# Side-chain chemistry at a minibinder–transposase interface

The target is a bacterial protein containing a transposase IS200-like domain.

Target sequence: MRKTRILQQGATYHVVAKSNRGEFILNSDEMKEMFLCILERAKKKFNFKLKHYCIMSNHIHLLIEPAPGTSLSKLMQWILSVFAIHFNKMFGLIGHVWYDRFKSKIIRSFQQLINTLQYISDNPVKAGICKESRNYAYSGLYEFKRKRYRLLNPEIYFLWLNLII

The binder is a 65-residue minibinder with two helices joined by a loop.

Starting sequence: SLSPDEREYFEQNPRVVAGAKQMTIDLLKSGELKSKRMRRKAHQLVVSLEEKSAELKRERAEAEQ

Predicted complex (target, then binder):
């Protein structure tokens, strides 16, 4: 059995984390930008590739490949906990911000990877927030189109957009 | 697909060009591209990225003179 080299370095995961009770904990630009800043801090603390993302008002999607030796669970626990601490402090709240721990699904093929990229990108369109996925400011696709790669490892977009779309 | 401006931007970054080329080669080797059309497109992409890589090397060498 042979995995493709695009999946050989370590497993790639589709990660979803949802707010408690579907609350719009990420409704404002300020909160979405804070989440992105936390991701940037995570890149300094943990070794991983961020291949795609979308930050919705009550949940987030990440397409993420932890480096060998980096625990996805510890990485995600850190990200979600840091956000929750800041959110609760900002609004004078206590208790759970996220519904549960994150959910993850391992990506096992190129076709699954492409389907997942499309699925994540289409979230704002399906939610009626925008007409075209490329126009949603809190998606990796938006940053890619604007040549801003401080968070992204953008190579897969090049293949996706040249071969598939 | 990528716009001409987006493609030009990526193709000026040697690490992105090299990474995209290798990823495409690995995809071809994997056997996951079942369609002859898709394999042809992937082969063409590798050729294009190799040509860009050579162009970037020539431009750097000329700038260092």

The site on the target includes the hydrophobic helical residues Phe110, Phe158, Leu159 and Leu163, along with loops carrying Ile6, Lys147, Arg148 and Tyr149. All structures and binding effects here are computed, not measured, and may be mistaken.

Each variant is made from the reference, the best design so far, and compared with it. Target residues are labelled as such; all others belong to the binder.

## 1. Ala42→Leu

Ala42, in helix 2, only grazes target Leu163. Judged against the reference, this variant's predicted hold on the target is looser.

No reliable binding arrangement emerges, so contacts cannot explain the loss. The larger side chain may be hard to accommodate in this background. The starting design remains the reference.

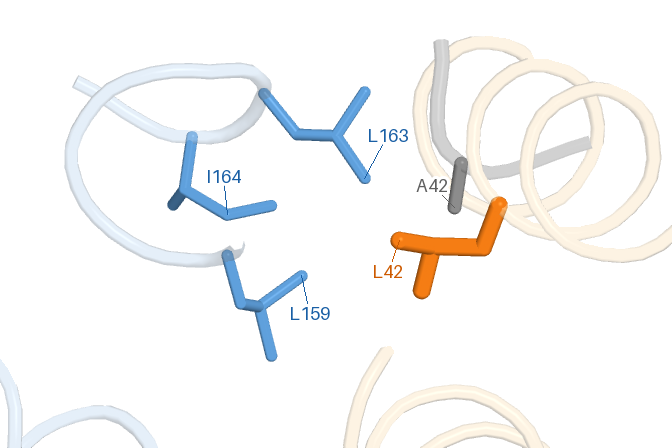
Ala42→Leu near target Leu159, Leu163 and Ile164, with the old side chain in gray, the new one in orange and target residues in blue. The close-ups each come from a single predicted structure, whose polar contacts are dashed; the description keeps to bonds found in a majority of the models.

## 2. Lys52→Gln

Lys52, in helix 2, has no lasting contact with the target. There is reason to expect that Lys52→Gln makes binding much stronger.

Gln52 merely brushes target Phe158, but contacts change along helix 1. Gln12, Asn13 and Val16 now rest against target Tyr149 in place of Phe10, while in the loop Glu32 leaves target Ser109. Removing the positive charge may let the binder settle differently, since the local contact seems too slight to explain the gain. This variant becomes the reference.

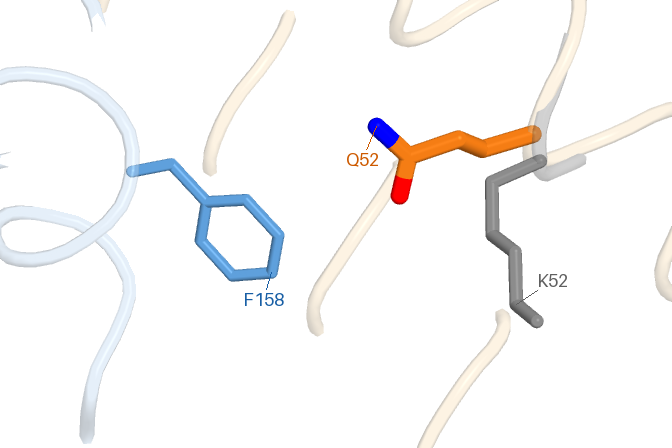
Lys52→Gln beside target Phe158, with the old binder laid onto the new pose.

## 3. Glu32→Met

Glu32, in the loop, hydrogen-bonds to the backbone of target Phe110. Introduced into the binder, Glu32→Met gives a predicted affinity that is essentially conserved.

Methionine cannot make that side-chain bond and instead lies against target Phe110, while Leu33 loses contact with it. The new nonpolar contact may roughly offset these losses. The reference keeps Glu32.

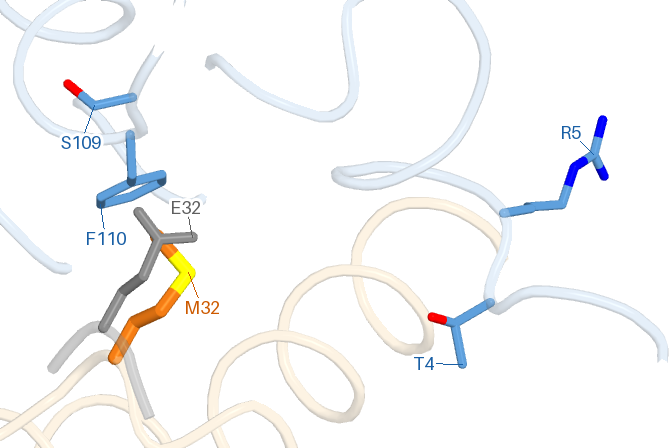
Glu32→Met near target Thr4, Arg5, Ser109 and Phe110.

## 4. Val47→Pro

Val47 sits in helix 2 without a regular partner on the target. The variant's modelled hold is far looser than that of the reference.

The binder can no longer be placed with confidence. Proline lacks the backbone NH needed for helical hydrogen bonding, so it probably distorts the helix that presents Leu45 and Leu49. Val47 stays.

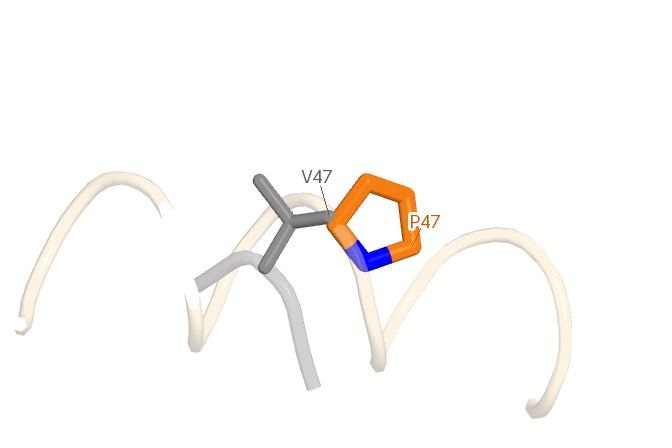
Val47→Pro, with no target residue close enough to draw.

## 5. Ser53→Ala

Ser53, further along helix 2, makes no persistent target contact. There is reason to expect that Ser53→Ala makes binding neither stronger nor weaker.

Ala53 does not engage the target either. Alanine generally suits helices, but no such benefit is apparent here, and the reference is unchanged.

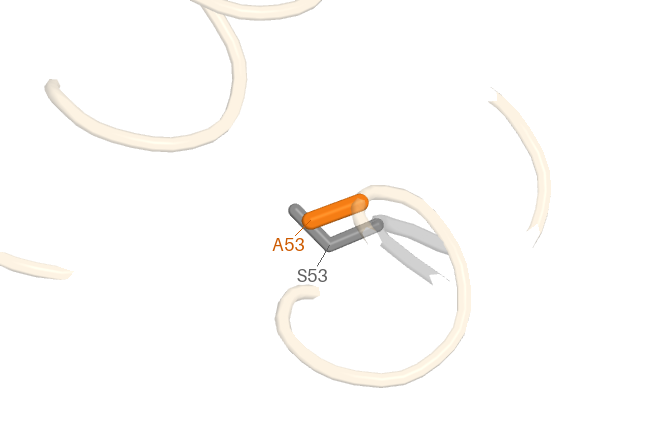
Ser53→Ala, with no target residue within drawing range.

## 6. Pro14→Leu, Ala42→Leu and His43→Glu

Pro14 in helix 1 and His43 in helix 2 lack steady target partners, while Ala42 rests against target Leu163 in the current reference. Together, the mutations give a predicted affinity that is improved.

Leu42 reaches both target Leu159 and Leu163, whereas Leu14 and Glu43 remain off the interface. Val17 gains contact with target Phe158, Met38 meets target Phe110, and the Lys41 backbone hydrogen-bonds to target Asn162. Leu27 gives up target Leu159, and Leu45 gives up target Leu163.

Ala42→Leu alone is unfavorable in the starting design, so its effect may depend on its surroundings, including Gln52. Replacing Pro14 may also steady helix 1. No single mutation can take the credit, and all three pass into the new reference.

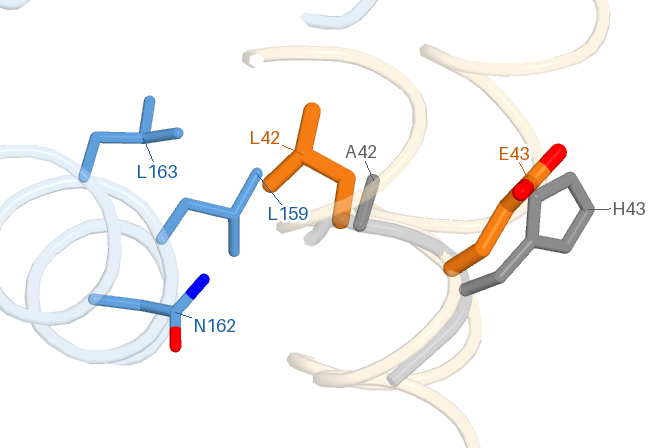
Ala42→Leu and His43→Glu near target Leu159, Asn162 and Leu163.

## 7. Ala20→Met, Glu32→Arg and Leu42→Tyr

Ala20, in helix 1, lies against target Glu155 and Phe158. Glu32 touches target Phe110 and bonds to its backbone, and Leu42 meets target Leu159 and Leu163. Judged against the reference, the variant's computed hold is far looser.

No dependable complex emerges. Larger side chains at the closely fitted positions 20 and 42 plausibly crowd the interface, though the charge reversal at 32 may contribute. None is kept.

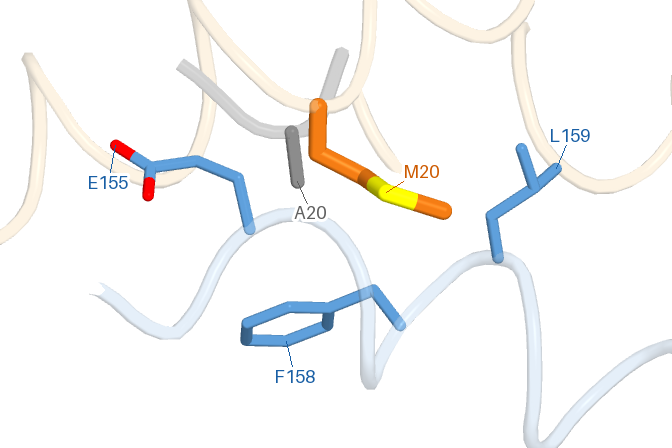
Ala20→Met beside target Glu155, Phe158 and Leu159.

## 8. Glu32→Asp

Glu32 contacts target Phe110 through both packing and a hydrogen bond to its backbone. Shortening it to aspartate is expected to leave binding about as strong as before.

Asp32 keeps the hydrogen bond and trades the packing for contact with target Thr4. As with methionine, the loop seems able to exchange one modest contact for another. The reference retains Glu32.

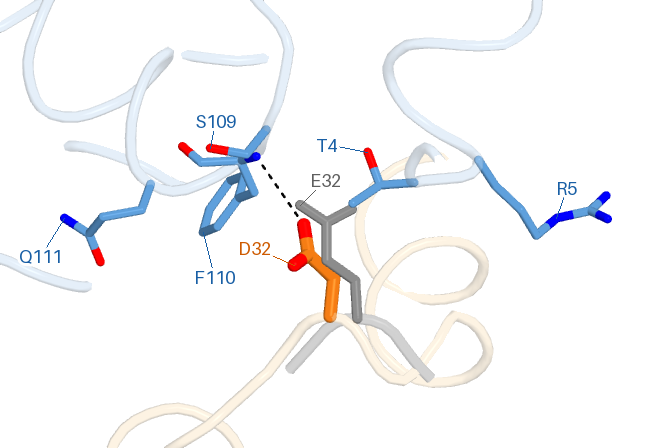
Glu32→Asp among target Thr4, Arg5, Ser109, Phe110 and Gln111.

## 9. Ala20→Arg, Thr24→Phe and Met38→Ile

In helix 1, Ala20 adjoins target Glu155 and Phe158, and Thr24 skims target Leu159. Met38, in helix 2, contacts target Phe110 and Leu163. Introduced together, the mutations give a predicted affinity that is severely compromised.

The binder's placement becomes uncertain. This variant and variant 7 both enlarge Ala20, which suggests that little room exists there, although neither isolates that change. The reference stands.

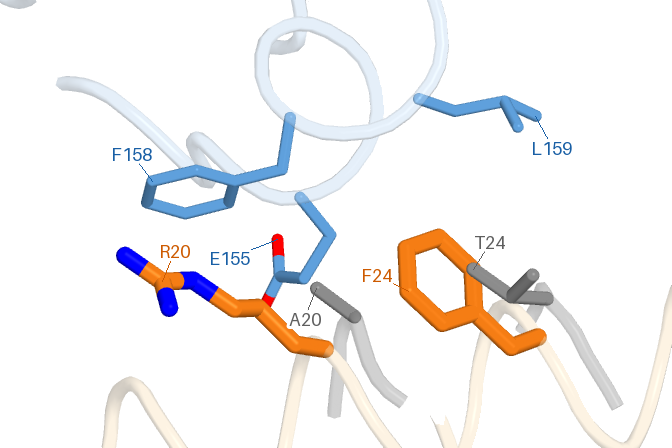
Ala20→Arg and Thr24→Phe near target Glu155, Phe158 and Leu159.

## 10. Val16→Leu

Val16, in helix 1, nestles among target Tyr149, Pro154 and Phe158. Compared with the reference, this variant is predicted to hold the target more loosely.

Leu16 keeps target Tyr149 and Pro154 but meets target Glu155 instead of Phe158. Val17 loses that aromatic partner too. The longer side chain probably nudges the helix away from a good hydrophobic fit, and Val16 stays.

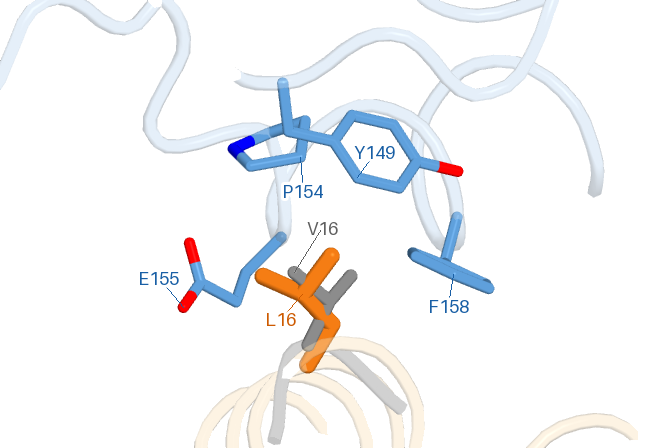
Val16→Leu among target Tyr149, Pro154, Glu155 and Phe158.

## 11. Leu49→His

Leu49, in helix 2, leans on target Phe158. There is reason to expect that Leu49→His makes binding much weaker.

His49 still touches that ring, but Met38 loses target Phe110, and Lys41 loses its hydrogen bonds to target Asn162 and Ile165. The more polar histidine may be a poorer partner for phenylalanine and disturb the seating of helix 2. Leu49 is retained.

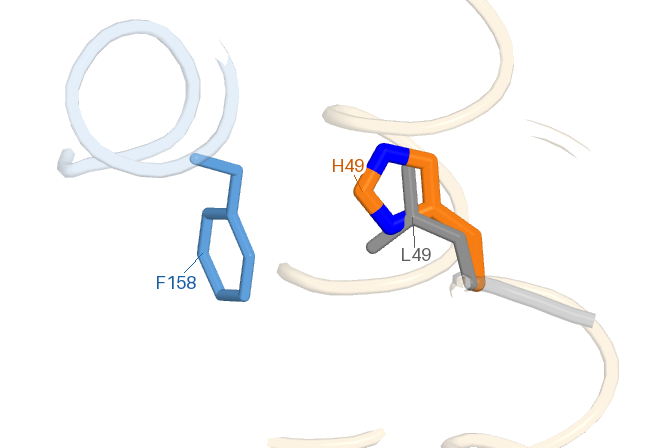
Leu49→His beside target Phe158.

## 12. Gln12→Met, Met23→Lys and Glu32→Trp

In helix 1, Gln12 touches target Tyr149 and bonds to its backbone, while Met23 lies among target Ile6, Glu155, Ile156 and Leu159. Glu32 engages target Phe110. Together, the mutations give a computed affinity that is greatly reduced.

Met12 keeps the packing without the hydrogen bond, and Trp32 hardly reaches target Phe110. Lys23 retains target Glu155 but loses its hydrophobic partners and approaches the positively charged target Lys51. Val17, Met38 and Lys41 also lose contacts. Charge repulsion and missing hydrogen bonds are both plausible causes. The reference is unchanged.

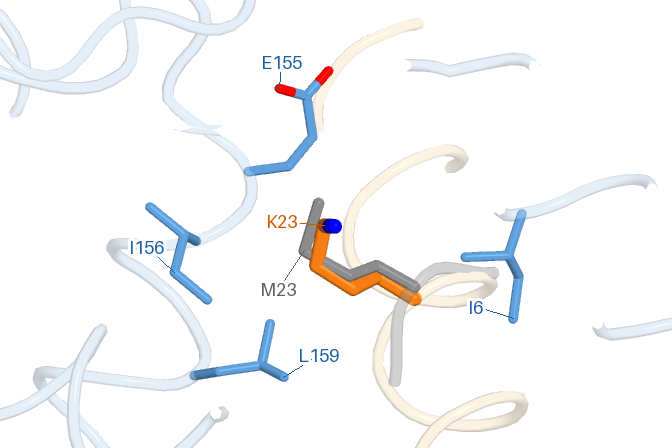
Met23→Lys among target Ile6, Glu155, Ile156 and Leu159.

## 13. Leu45→Tyr

Leu45, in helix 2, sits against target Leu159 and Asn162. Judged against the reference, the variant's predicted hold is far looser.

Tyr45 contacts target Phe158 and Asn162 and hydrogen-bonds to the former's backbone, but leaves target Leu159. Met38 loses target Phe110, and Lys41 loses its bond to target Asn162 and its contact with target Leu163. The bulky ring likely displaces helix 2, costing more than a new hydrogen bond returns. Leu45 stays.

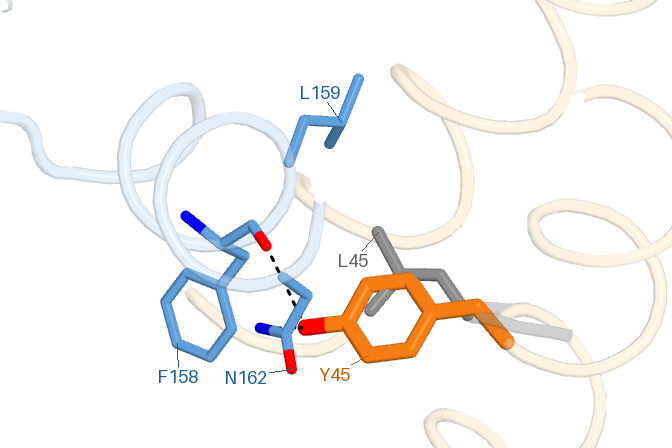
Leu45→Tyr near target Phe158, Leu159 and Asn162.

## 14. Tyr9→Trp

Tyr9, early in helix 1, lies along target Lys147 and Arg148. There is reason to expect that Tyr9→Trp makes binding neither stronger nor weaker.

Trp9 stays against target Arg148 and hydrogen-bonds to the backbone of target Lys147. This end of the interface appears to accept either aromatic residue. The reference keeps Tyr9.

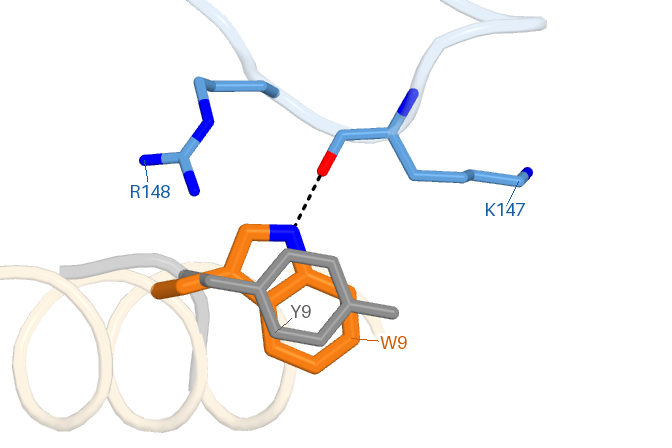
Tyr9→Trp beside target Lys147 and Arg148.

## 15. Asp26→Pro, Leu27→Phe and Leu45→Lys

In helix 1, Asp26 has no stable target contact and Leu27 touches target Phe110. Leu45 meets target Leu159 and Asn162. Introduced into the binder, these mutations sharply lower the predicted affinity.

Pro26 meets target Arg5, Phe27 spans target Ile6 and Phe110, and Lys45 keeps only target Asn162. Glu32 moves its hydrogen bond from target Phe110 to target Arg5, while Val17 and Leu33 lose their contacts. A proline within a helix and a charge beside hydrophobic surface could each outweigh the added contacts. None is carried forward.

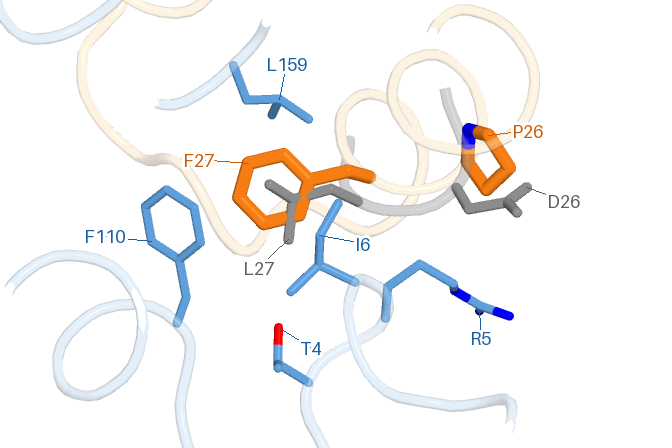
Leu27→Phe and Asp26→Pro near target Arg5, Ile6 and Phe110.

## 16. Asp5→Asn, Leu27→Lys and Leu45→Phe

Asp5, in helix 1, forms a salt bridge with target Arg148. Leu27 adjoins target Phe110, and Leu45 adjoins target Leu159 and Asn162. The variant's modelled hold is far looser than that of the reference.

Neutral Asn5 loses the salt bridge, Lys27 only grazes target Phe110, and Phe45 exchanges target Leu159 for target Phe158. The binder shifts, separating Ala20 from target Glu155 and Met23 from target Ile6, and breaking Glu32's hydrogen bond. Phe45 echoes Tyr45, suggesting that rings fit poorly here, but any of the mutations could contribute. The reference stands.

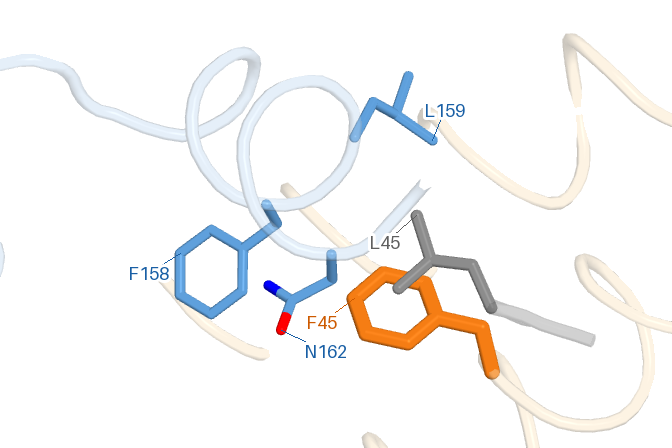
Leu45→Phe near target Phe158, Leu159 and Asn162.

## 17. Tyr9→Trp, Met23→Lys and Ser30→Gln

Along helix 1, Tyr9 contacts target Lys147 and Arg148, Met23 sits among target Ile6, Glu155, Ile156 and Leu159, and Ser30 brushes target Thr4. There is reason to expect that these mutations make binding weaker.

Trp9 rests on target Lys147, and Gln30 has no lasting partner. Lys23 keeps only target Leu159 and again nears target Lys51. Since Trp9 alone is tolerated and Ser30 makes little contact, Lys23 is the likeliest cause. The variant is not kept.

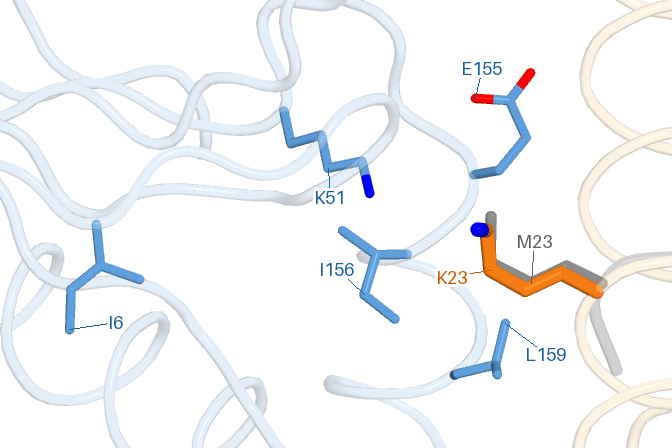
Met23→Lys with target Ile6, Lys51, Glu155, Ile156 and Leu159.

## The resulting design

Variant 6 is the best overall, with far stronger predicted binding than the start. It carries Pro14→Leu, Ala42→Leu, His43→Glu and Lys52→Gln.

Final sequence: SLSPDEREYFEQNLRVVAGAKQMTIDLLKSGELKSKRMRRKLEQLVVSLEEQSAELKRERAEAEQ

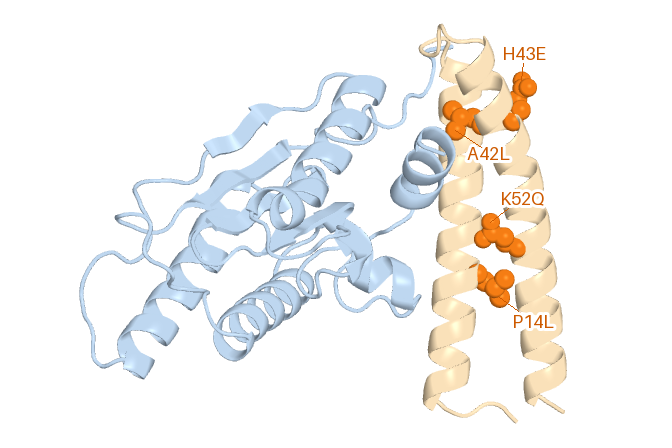
The whole final complex, with the target in pale blue, the binder in pale orange and side chains that differ from the start as orange spheres.

## What this target wants from a binder

The predictions favor a closely fitted hydrophobic face. Val16, Val17, Ala20 and Leu49 cover target Phe158; Met23, Leu42 and Leu45 meet target Leu159; and Leu27, Leu33 and Met38 gather around target Phe110. Met38 and Leu42 also reach target Leu163. Polar links border this face, from Asp5 to target Arg148, from Gln12 and Asn13 to the target's loop backbone, and from Lys41 to target Asn162 and Ile165.

Single mutations support valine at 16, leucine at 45 and 49, and glutamine over lysine at 52. Position 9 accepts tyrosine or tryptophan, and position 32 accepts glutamate, aspartate or methionine. Less directly, combined mutations favor a small residue at 20, nonpolar residues at 23 and 27, and leucine at 42 in a suitable background.

The predictions argue against new prolines within the helices, a positive charge near target Lys51, and extra bulk where the surfaces already meet closely.